# Reading an antibody interface on a BRCT domain, one mutation at a time

The target is a BRCT domain-containing protein from Streptosporangiaceae.

Target sequence: MRRFELQPGDQVVFTGEMDDDREVWEGRARQAGYLPHPNVTKKVRLVVAADPDSLSGKARKARAYGIPIVTPHAFVGMLG

Starting antibody, heavy and light variable domains: VH: EVQLVESGGGLVQPGGSLRLSCAASGLTISLYAMSWVRQAPGKGLEWVSVFFGGNVTKNADSVKGRFTISRDNSKNTLYLQMNSLRAEDTAVYYCARDDSSLATLVWGQGTTVTVSS VL: DIQMTQSPSSLSASVGDRVTITCRASQSIDNDLNWYQQKPGKAPKLLIYAASKLGSGVPSRFSGSGSGTDFTLTISSLQPEDFAIYYCQEAYDRRSGLTFGPGTKVDIK

Predicted complex (target, then binder):
């Protein structure tokens, strides 16, 4: 795997308090073809966290599974 | 209130074509992944096709090459173009919206397709 | 591909009975398991999501349990309106499509 890239249908988890409502963030993901997902599982491709160093259950599962964790700012950059 | 209303079902001969529509009200379909799920008489639920955002789609193997899902955002309508129809395509066809917050589906009421000679 | 099975395929029960239906996935799906109820001539209706969480407006006599590969739907006291077909559905690999169990028919005895 040379370069991380999301594909349509990939599952994305949002966690932590962000500057917009969760529905707005999830809407951005859906418009790009991704699927917001309520839980971190091994099938999740990306976690978007307000604090990537958070000790929240979702962030800890992402680290345990080796799932990338990015900030909301970085996620917006990935949408293009 | 949110409604998904399917139409376009009917009786068609094997090898024929049919186009199903799913008109949405109370929601903007361009904001959601949308699927078709079918149910043959007396049988279980079978996923048929999905329209993700970004104009990317995926079909079940059983209909690959024969069915095409599409969406017209200006009409808030999802379509399923069904070609080369076979008797085993006989089913009630449901339109379903992905409820991403729950990873569940919101269903329409279905439209019946009968493929018979 | 994830395959889903259900047991039993059908059962008969009396009003007031406790009913248990099981669902098995061919591989671990964590808790990404939904249950739907379908009455004759109607669209499926969500009962349980995330293996154990009750859908909106769903009576508390319905409950779900399990994780990984084995899941259970329980109706603590069967009511007349509960005679239906119950489907499990994996929500684990949503990019590959949707997979439903074959269904369990619950009939009145």
């Amino acid at each position: 795997m040379r370069r991380f890239e999301l594909q349509p249908g990939d599952q994305v988890v949002f966690t932590g308090e962000m500057d917009d409502d969760r529905e707005v963030w999830e809407g951005r993901a859906r418009q790009a073809g991704y699927l917001p997902h309520p839980n971190v599982t091994k099938k999740v491709r990306l976690v978007v966290a307000a604090d990537p160093d958070s000790l929240s259950g979702k962030a800890r599962k992402a680290r345990a599974y080796g799932i990338p964790i990015v900030t909301p700012h970085a996620f917006v950059g990935m949408l293009g | 209130e949110v409604q998904l209303v399917e139409s376009g079902g009917g009786l068609v001969q094997p090898g024929g074509s049919l186009r199903l529509s799913c008109a949405a009200s109370g929601l903007t379909i361009s904001l959601y992944a949308m699927s078709w799920v079918r149910q043959a008489p007396g049988k279980g639920l079978e996923w048929v096709s999905v329209f993700f955002g970004g104009n990317v789609t995926k079909n079940a193997d059983s209909v690959k090459g024969r069915f095409t899902i599409s969406r017209d955002n200006s009409k808030n309508t999802l379509y399923l173009q069904m070609n080369s129809l076979r008797a085993e395509d006989t089913a009630v066809y449901y339109c379903a919206r992905d409820d991403s917050s729950l990873a569940t589906l919101v269903w329409g009421q279905g439209t019946t397709v009968t493929v018979s000679s | 591909d994830i395959q889903m099975t259900q047991s039993p395929s059908s059962l008969s029960a009396s009003v007031g009975d406790r009913v248990t239906i099981t669902c098995r996935a061919s591989q671990s799906i964590d808790n990404d398991l939904n249950w739907y109820q379908q009455k004759p001539g109607k669209a499926p209706k969500l009962l349980i999501y995330a293996a154990s969480k009750l859908g909106s407006g769903v009576p508390s006599r319905f409950s779900g349990s399990g994780s990984g590969t084995d899941f259970t739907l329980t109706i603590s006291s069967l009511q007349p309106e509960d005679f239906a077909i119950y489907y499990c559905q994996e929500a684990y690999d949503r990019r590959s499509g949707l997979t439903f169990g074959p269904g369990t028919k619950v009939d009145i005895k």

Everything said here about structure and binding comes from computational prediction; nothing has been measured. Binder residues carry the prefix H: or L: and are numbered sequentially along each chain, while target residues have no prefix.

## The Gly9 and Asp10 corner

Mutant H:Y32F + L:L102F is not possible here, since residue 102 belongs to the heavy chain, so the chain prefix matters: the first mutant is H:Y32F + H:L102F + L:R95Y. Predicted effect: strongly unfavorable for binding. In the parent sequence, H:Tyr32 rests against Arg30, H:Leu102 lightly touches Pro38, and L:Arg95 hydrogen-bonds to Gln7, contacts Gly9 and forms a salt bridge with Asp10. The model finds no reliable placement for the mutant. One plausible factor is that tyrosine at L:95 has no charge to offer Asp10, but three mutations arrived together. The parent stays.

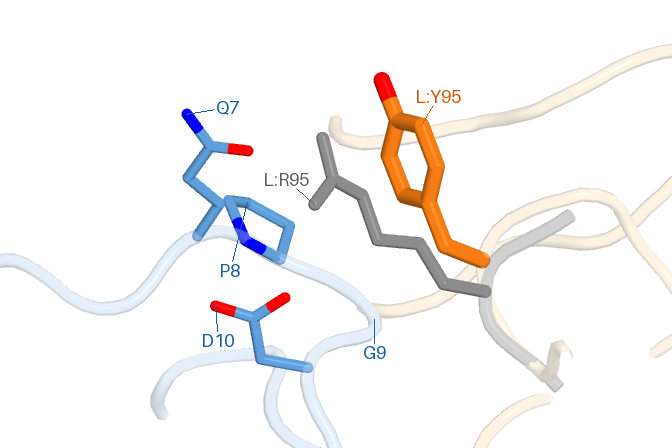
L:R95Y near target residues Gln7, Pro8, Gly9 and Asp10, with the old side chain gray, the new one orange and the target blue. These views use one predicted model apiece and draw its polar contacts as dashes; a bond that most other predictions lack is treated as absent in the text.

My guess, going by the prediction, is that L:D32E + L:G55E + L:R95K weakens binding greatly. L:Asp32 hydrogen-bonds to His37 in the parent sequence, L:Gly55 has no lasting contact, and L:Arg95 holds the Asp10 corner. Lysine keeps the positive charge, so lost charge at L:95 cannot be the explanation. With no dependable pose to inspect, the cause stays open, and the parent is kept.

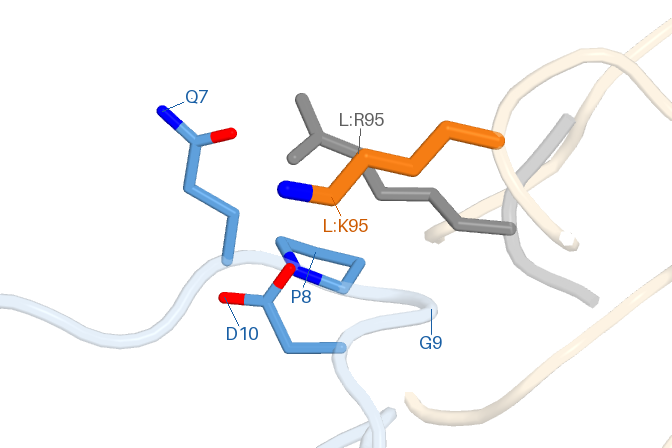
L:R95K beside target residues Gln7, Pro8, Gly9 and Asp10.

## The Thr41 and Tyr65 patch

Let's talk about H:G54K + L:D30E + L:S52D. The model expects it to help binding to the target, and it becomes the new parent sequence. L:Asp30 only rested against Thr41; L:Glu30 touches Thr41 and Tyr65, and hydrogen-bonds to Tyr65 and to the backbone of Lys42. The likely reason is glutamate's longer acidic side chain. Neither H:Lys54 nor L:Asp52 makes a lasting contact, although their effect was not tested separately.

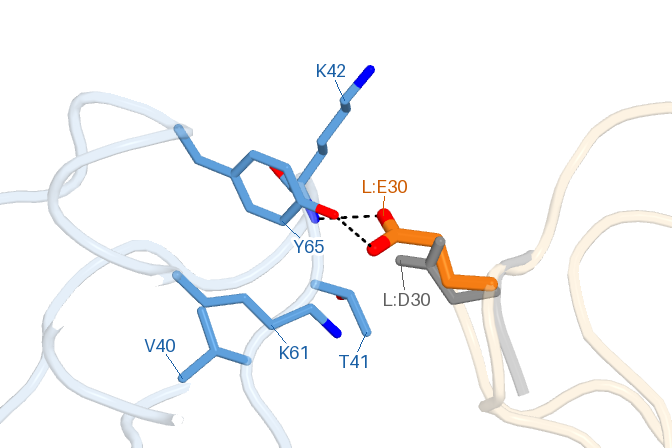
L:D30E among target residues Val40, Thr41, Lys42, Lys61 and Tyr65.

Benchmarked against the parent sequence, the H:S100L + L:E30D mutant is predicted to rank far lower for binding. H:Ser100 sits against Arg30 and Pro36, where leucine brings a larger, nonpolar side chain. L:E30D restores the shorter acid of the starting antibody. Either change could contribute, and the model gives no trustworthy pose to separate them. Neither is carried forward.

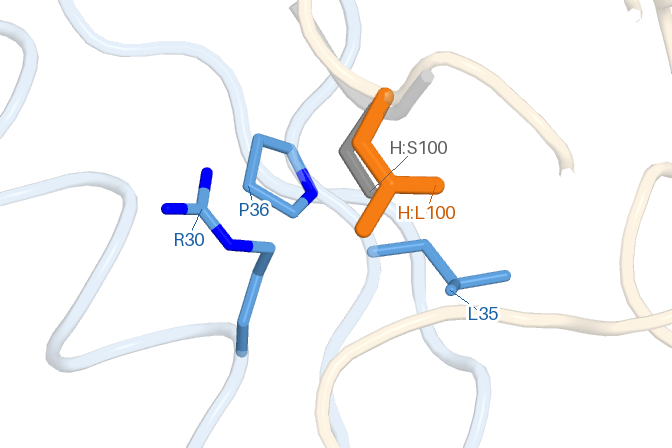
H:S100L near target residues Arg30, Leu35 and Pro36.

It seems, from the prediction, that the H:L102K + L:D32E + L:R95P mutant binds the target more strongly than the parent sequence, so all three mutations are carried forward. L:Glu32 keeps the hydrogen bonds that L:Asp32 made to His37 and Asn39, and now also rests on Thr41. L:Pro95 gives up the salt bridge with Asp10 but gains contact with Leu35, a nonpolar match that may compensate. H:Lys102 touches Pro38 as lightly as leucine did. L:D32E also appeared in an earlier mutant that fared badly, so its company matters.

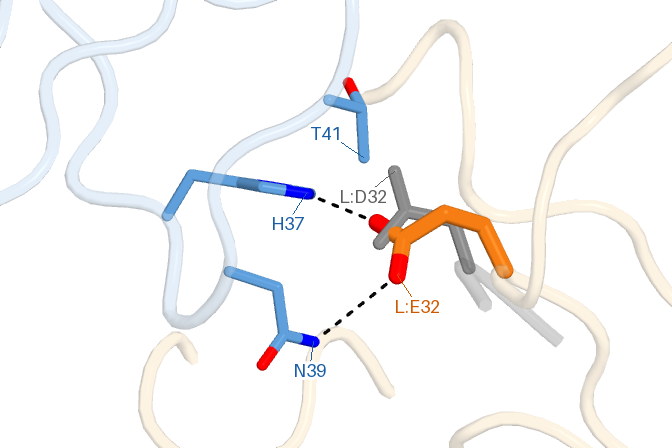
L:D32E with target residues His37, Asn39 and Thr41.

## The Arg30 edge and the Pro8 loop

Assessed by the same modelling, H:I29L + H:L31G outperforms its parent sequence and replaces it. H:Ile29 had no lasting contact, and neither has H:Leu29. H:Leu31 made a backbone hydrogen bond to Arg30; H:Gly31 only brushes Arg30 and Gln31. Nearby, H:Tyr32 gains a hydrogen bond to Arg30, and H:Ser100 exchanges its bonds to Glu26 and Arg30 for one to the backbone of Pro36. The smaller glycine may leave room for this rearrangement, though the two mutations were not separated.

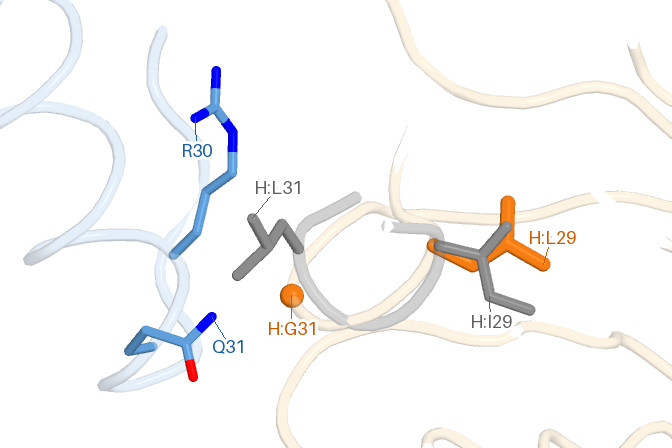
H:L31G and H:I29L near target residues Arg30 and Gln31.

Mutant H:F52Y + L:Y92P, predicted effect: strongly unfavorable for binding. H:Phe52 lies against Pro8 and Gly9, and tyrosine would add a polar hydroxyl to that contact. L:Tyr92 touches Thr41 and Lys43 and makes a backbone hydrogen bond to Gln11. Proline removes the aromatic ring, which may cost those contacts. No reliable pose emerges, so blame cannot be divided, and the parent remains.

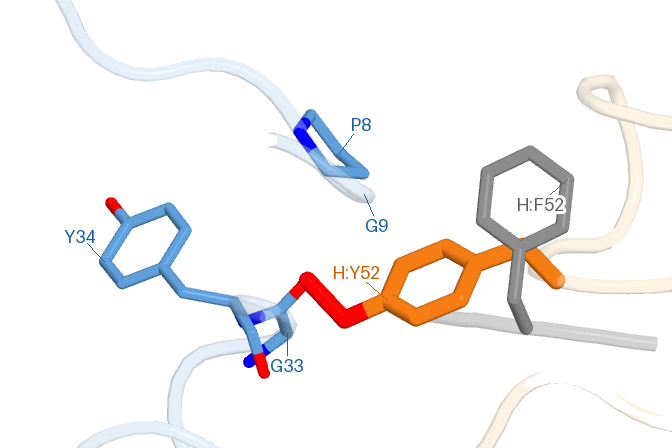
H:F52Y near target residues Pro8, Gly9, Gly33 and Tyr34.

## The center around Pro36 and His37, and its lysine neighbors

My guess, again from the modelled ranking, is that H:N55G + L:R94E weakens binding greatly. H:Asn55 has no lasting contact to lose. L:Arg94 has many: its side chain hydrogen-bonds to His37 and to the backbone of Pro36 and rests on Leu35 and His37, while its own backbone bonds to Gln11. Glutamate reverses the charge, a likely source of trouble, although the mutant has no dependable pose. The parent is unchanged.

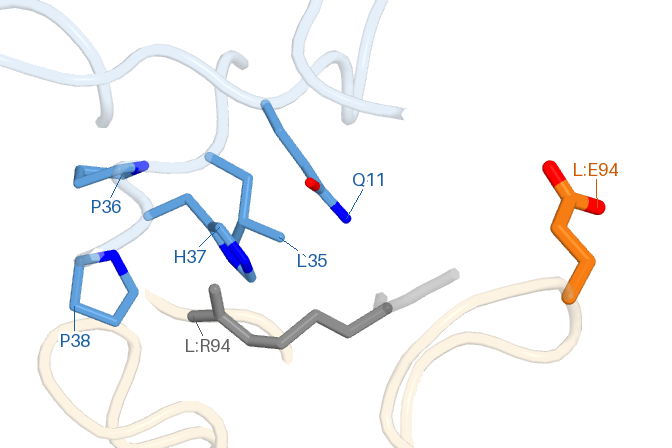
L:R94E near target residues Gln11, Leu35, Pro36, His37 and Pro38.

Let's talk about H:V56Y + L:E30I. By prediction it hurts binding to the target badly, and the parent stays. H:Tyr56 still rests on Pro8, as valine did. L:Ile30, however, keeps only a slight touch on Thr41, losing the contact with Tyr65 and the hydrogen bonds to Tyr65 and the Lys42 backbone. Isoleucine's nonpolar side chain cannot make those bonds, which probably explains part of the drop. H:Tyr32 also loses its hydrogen bond to Arg30.

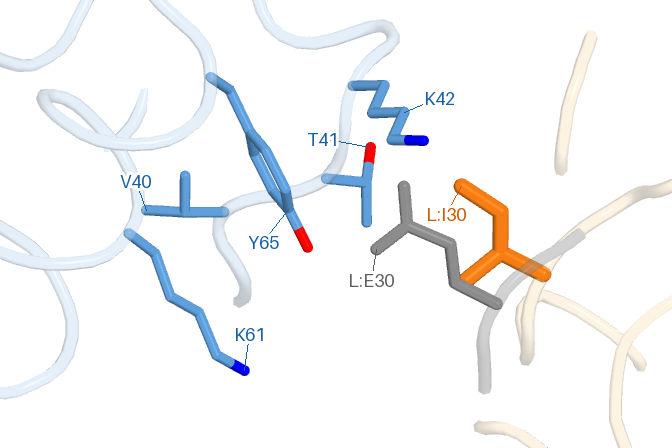
L:E30I among target residues Val40, Thr41, Lys42, Lys61 and Tyr65.

Benchmarked against the parent sequence, the H:Y32D + H:D98S + L:Y92W mutant is expected to rank far lower for binding. Its contacts do not obviously say why. H:Asp32 forms a salt bridge with Arg30, though it loses tyrosine's packing and hydrogen bond. L:Trp92 keeps the backbone bond to Gln11, adds one to Lys43 and touches Lys42 as well. H:Ser98 loses a faint contact with Leu35, and L:Arg94 loses its bond to the Pro36 backbone. New contacts evidently do not guarantee a better ranking. The parent is retained.

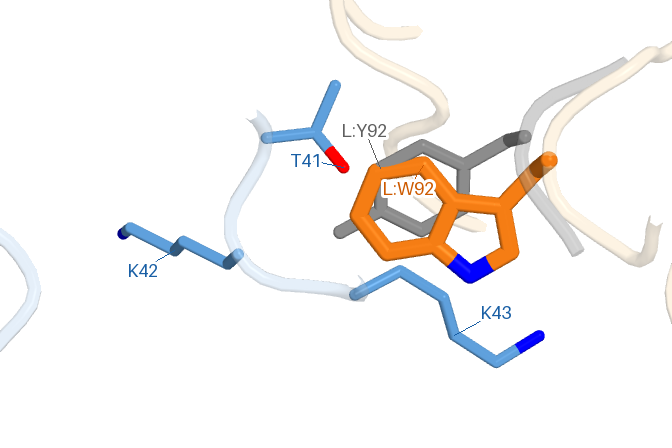
L:Y92W with target residues Thr41, Lys42 and Lys43.

It seems, in the model, that the H:K102L + L:E30R + L:P95S mutant binds the target far less strongly than the parent sequence. L:Glu30 sits where Lys42 and Lys61 are close by, so arginine may suffer from repulsion between positive charges. L:Pro95 rests on Gly9 and Leu35, and serine is smaller and more polar. H:Lys102 had only a light touch on Pro38. Without a reliable pose, the three effects cannot be separated, and none is kept.

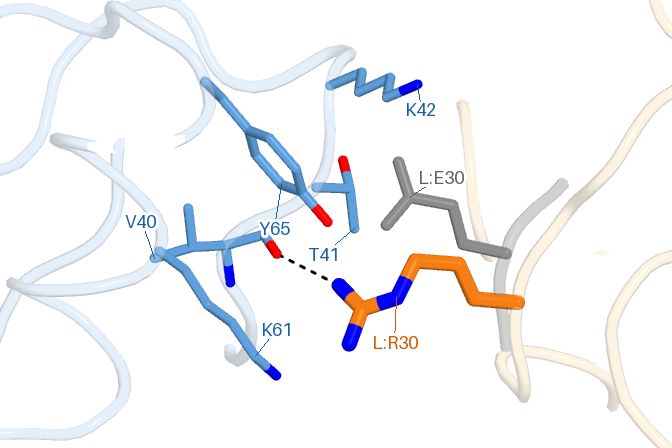
L:E30R among target residues Val40, Thr41, Lys42, Lys61 and Tyr65.

Assessed computationally, H:Y32F + L:D93Q + L:R94S underperforms the parent sequence by a wide margin. Phenylalanine lacks the hydroxyl of H:Tyr32, which hydrogen-bonds to Arg30 in the parent. L:Asp93 only grazes Gln11 and Lys43. L:Arg94 has the most contacts at stake, and short, uncharged serine is unlikely to replace them. That remains an inference, because no trustworthy pose is available. The parent stays.

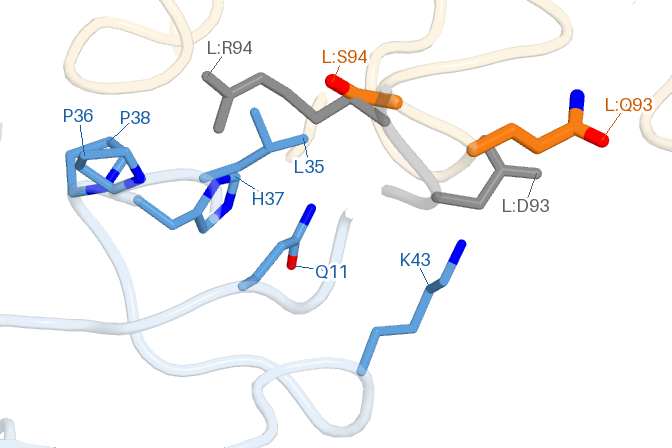
L:R94S and L:D93Q near target residues Gln11, Leu35, Pro36, His37, Pro38 and Lys43.

Mutant H:V56M + L:E30I + L:R94W, predicted effect: strongly unfavorable for binding. H:Val56 rests on Pro8, L:Glu30 bonds to Tyr65 and the Lys42 backbone, and L:Arg94 bonds to His37 and the Pro36 backbone. Tryptophan is large and aromatic but lacks arginine's charge, so bulk alone may not fill this role. The model settles on no clear pose, and the parent carries on.

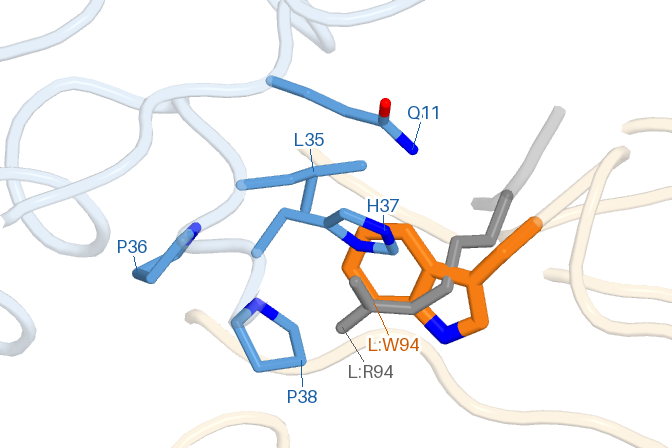
L:R94W near target residues Gln11, Leu35, Pro36, His37 and Pro38.

## The heavy-chain loops over Pro36 and Gly33

My guess, following the prediction, is that H:D98S + H:S101G weakens binding greatly. The mutated residues themselves change little: H:98 still grazes Leu35 and H:101 still grazes Pro38. The losses are next door, where H:Ser100 and L:Arg94 both give up hydrogen bonds to the Pro36 backbone. These mutations may disturb how the loop presents its neighbors, but the contacts alone do not prove it. The parent is kept.

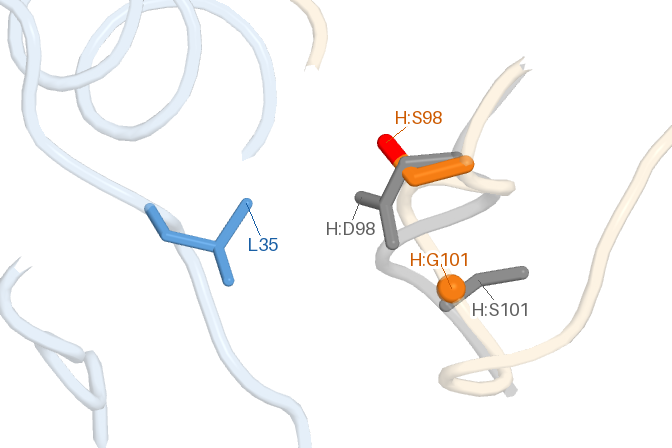
H:D98S and H:S101G, with target residue Leu35.

Let's talk about H:G31E + H:S100G + L:A91F. It is predicted to hurt binding to the target severely. H:Glu31 makes a backbone hydrogen bond to Arg30, but H:Tyr32 loses its own. H:Gly100 has no side chain to bond to the Pro36 backbone as serine did, and keeps only light contacts. L:Phe91 still grazes His37, while L:Arg94 loses its backbone bond to Gln11 and its packing on His37. The lost polar contacts fit the drop, without assigning it to one mutation. The parent stays.

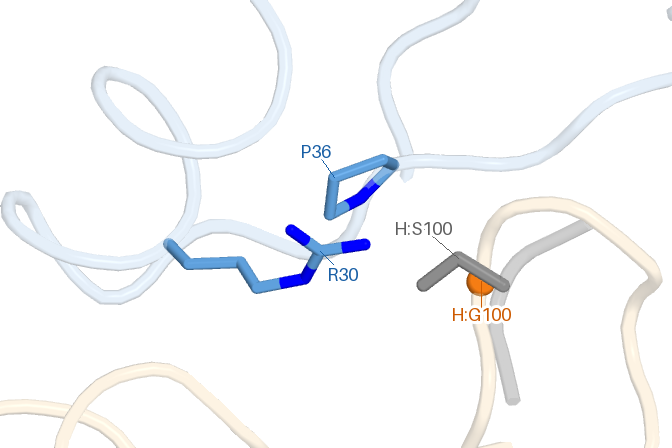
H:S100G near target residues Arg30 and Pro36.

Benchmarked against the parent sequence, the H:S30T + H:G53H + L:N31Y mutant is predicted to rank about equally for binding. H:His53 gains contact with Gly33, and H:Phe52 moves from Pro8 toward Arg30, Gly33 and Tyr34. Meanwhile L:Arg94 loses its packing on His37 and L:Pro95 its contact with Gly9. Neither H:Thr30 nor L:Tyr31 makes a lasting contact. Gains and losses may roughly cancel, and the parent is not replaced.

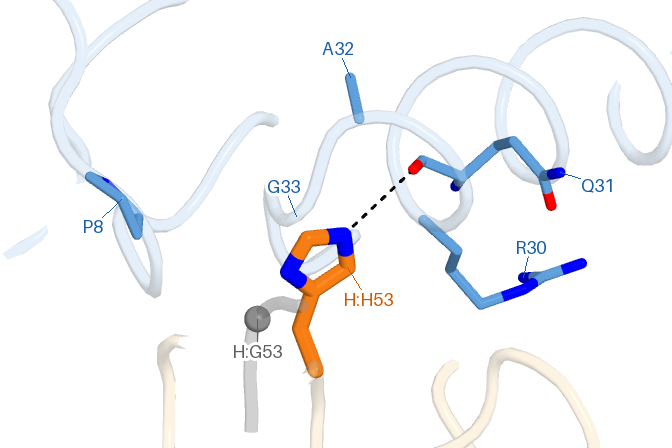
H:G53H near target residues Pro8, Arg30, Gln31, Ala32 and Gly33.

The best design overall is therefore the H:I29L + H:L31G mutant, which also carries H:G54K, H:L102K, L:D30E, L:D32E, L:S52D and L:R95P. It is predicted to rank far better than the starting antibody.

Final sequence: VH: EVQLVESGGGLVQPGGSLRLSCAASGLTLSGYAMSWVRQAPGKGLEWVSVFFGKNVTKNADSVKGRFTISRDNSKNTLYLQMNSLRAEDTAVYYCARDDSSKATLVWGQGTTVTVSS VL: DIQMTQSPSSLSASVGDRVTITCRASQSIENELNWYQQKPGKAPKLLIYAADKLGSGVPSRFSGSGSGTDFTLTISSLQPEDFAIYYCQEAYDRPSGLTFGPGTKVDIK

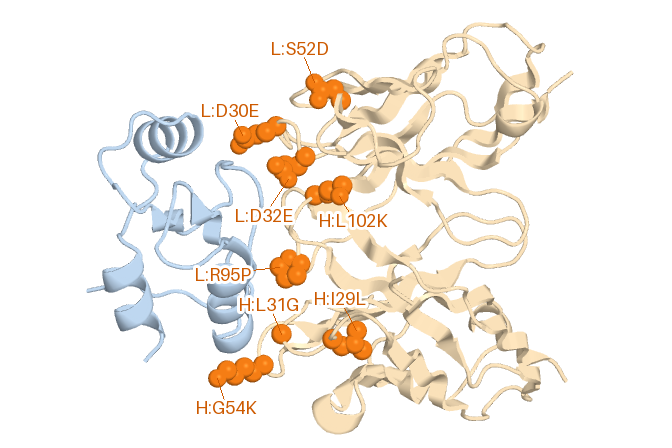
The whole final complex, with the target pale blue, the binder pale orange and the side chains that differ from the start shown as orange spheres.

## What this target wants from a binder

The predictions favor a long acid at L:30, reaching Thr41, Tyr65 and the Lys42 backbone. Aspartate, isoleucine and arginine there all appeared in mutants that ranked far worse. They also favor arginine at L:94, for Pro36 and His37; glutamate, serine and tryptophan each came with a large drop. Every one of those mutants carried other mutations, so the pattern is suggestive, not proven.

Around these two, the favored set is tyrosine at L:92 and H:32, phenylalanine at H:52 for Pro8 and Gly9, valine at H:56 for Pro8, and small, polar serine at H:100 for the Pro36 backbone. Glutamate at L:32 and proline at L:95 work together in the final design, though glutamate at L:32 also appeared in a poor mutant. Glycine at H:31 suits the final arrangement.

What to avoid, as far as the predictions go, is a positive or nonpolar side chain at L:30, loss of the arginine at L:94, and a bulky nonpolar residue or bare glycine at H:100. H:98 and H:101 deserve caution too, despite their faint contacts. New contacts elsewhere should not be assumed to repay losses at these positions.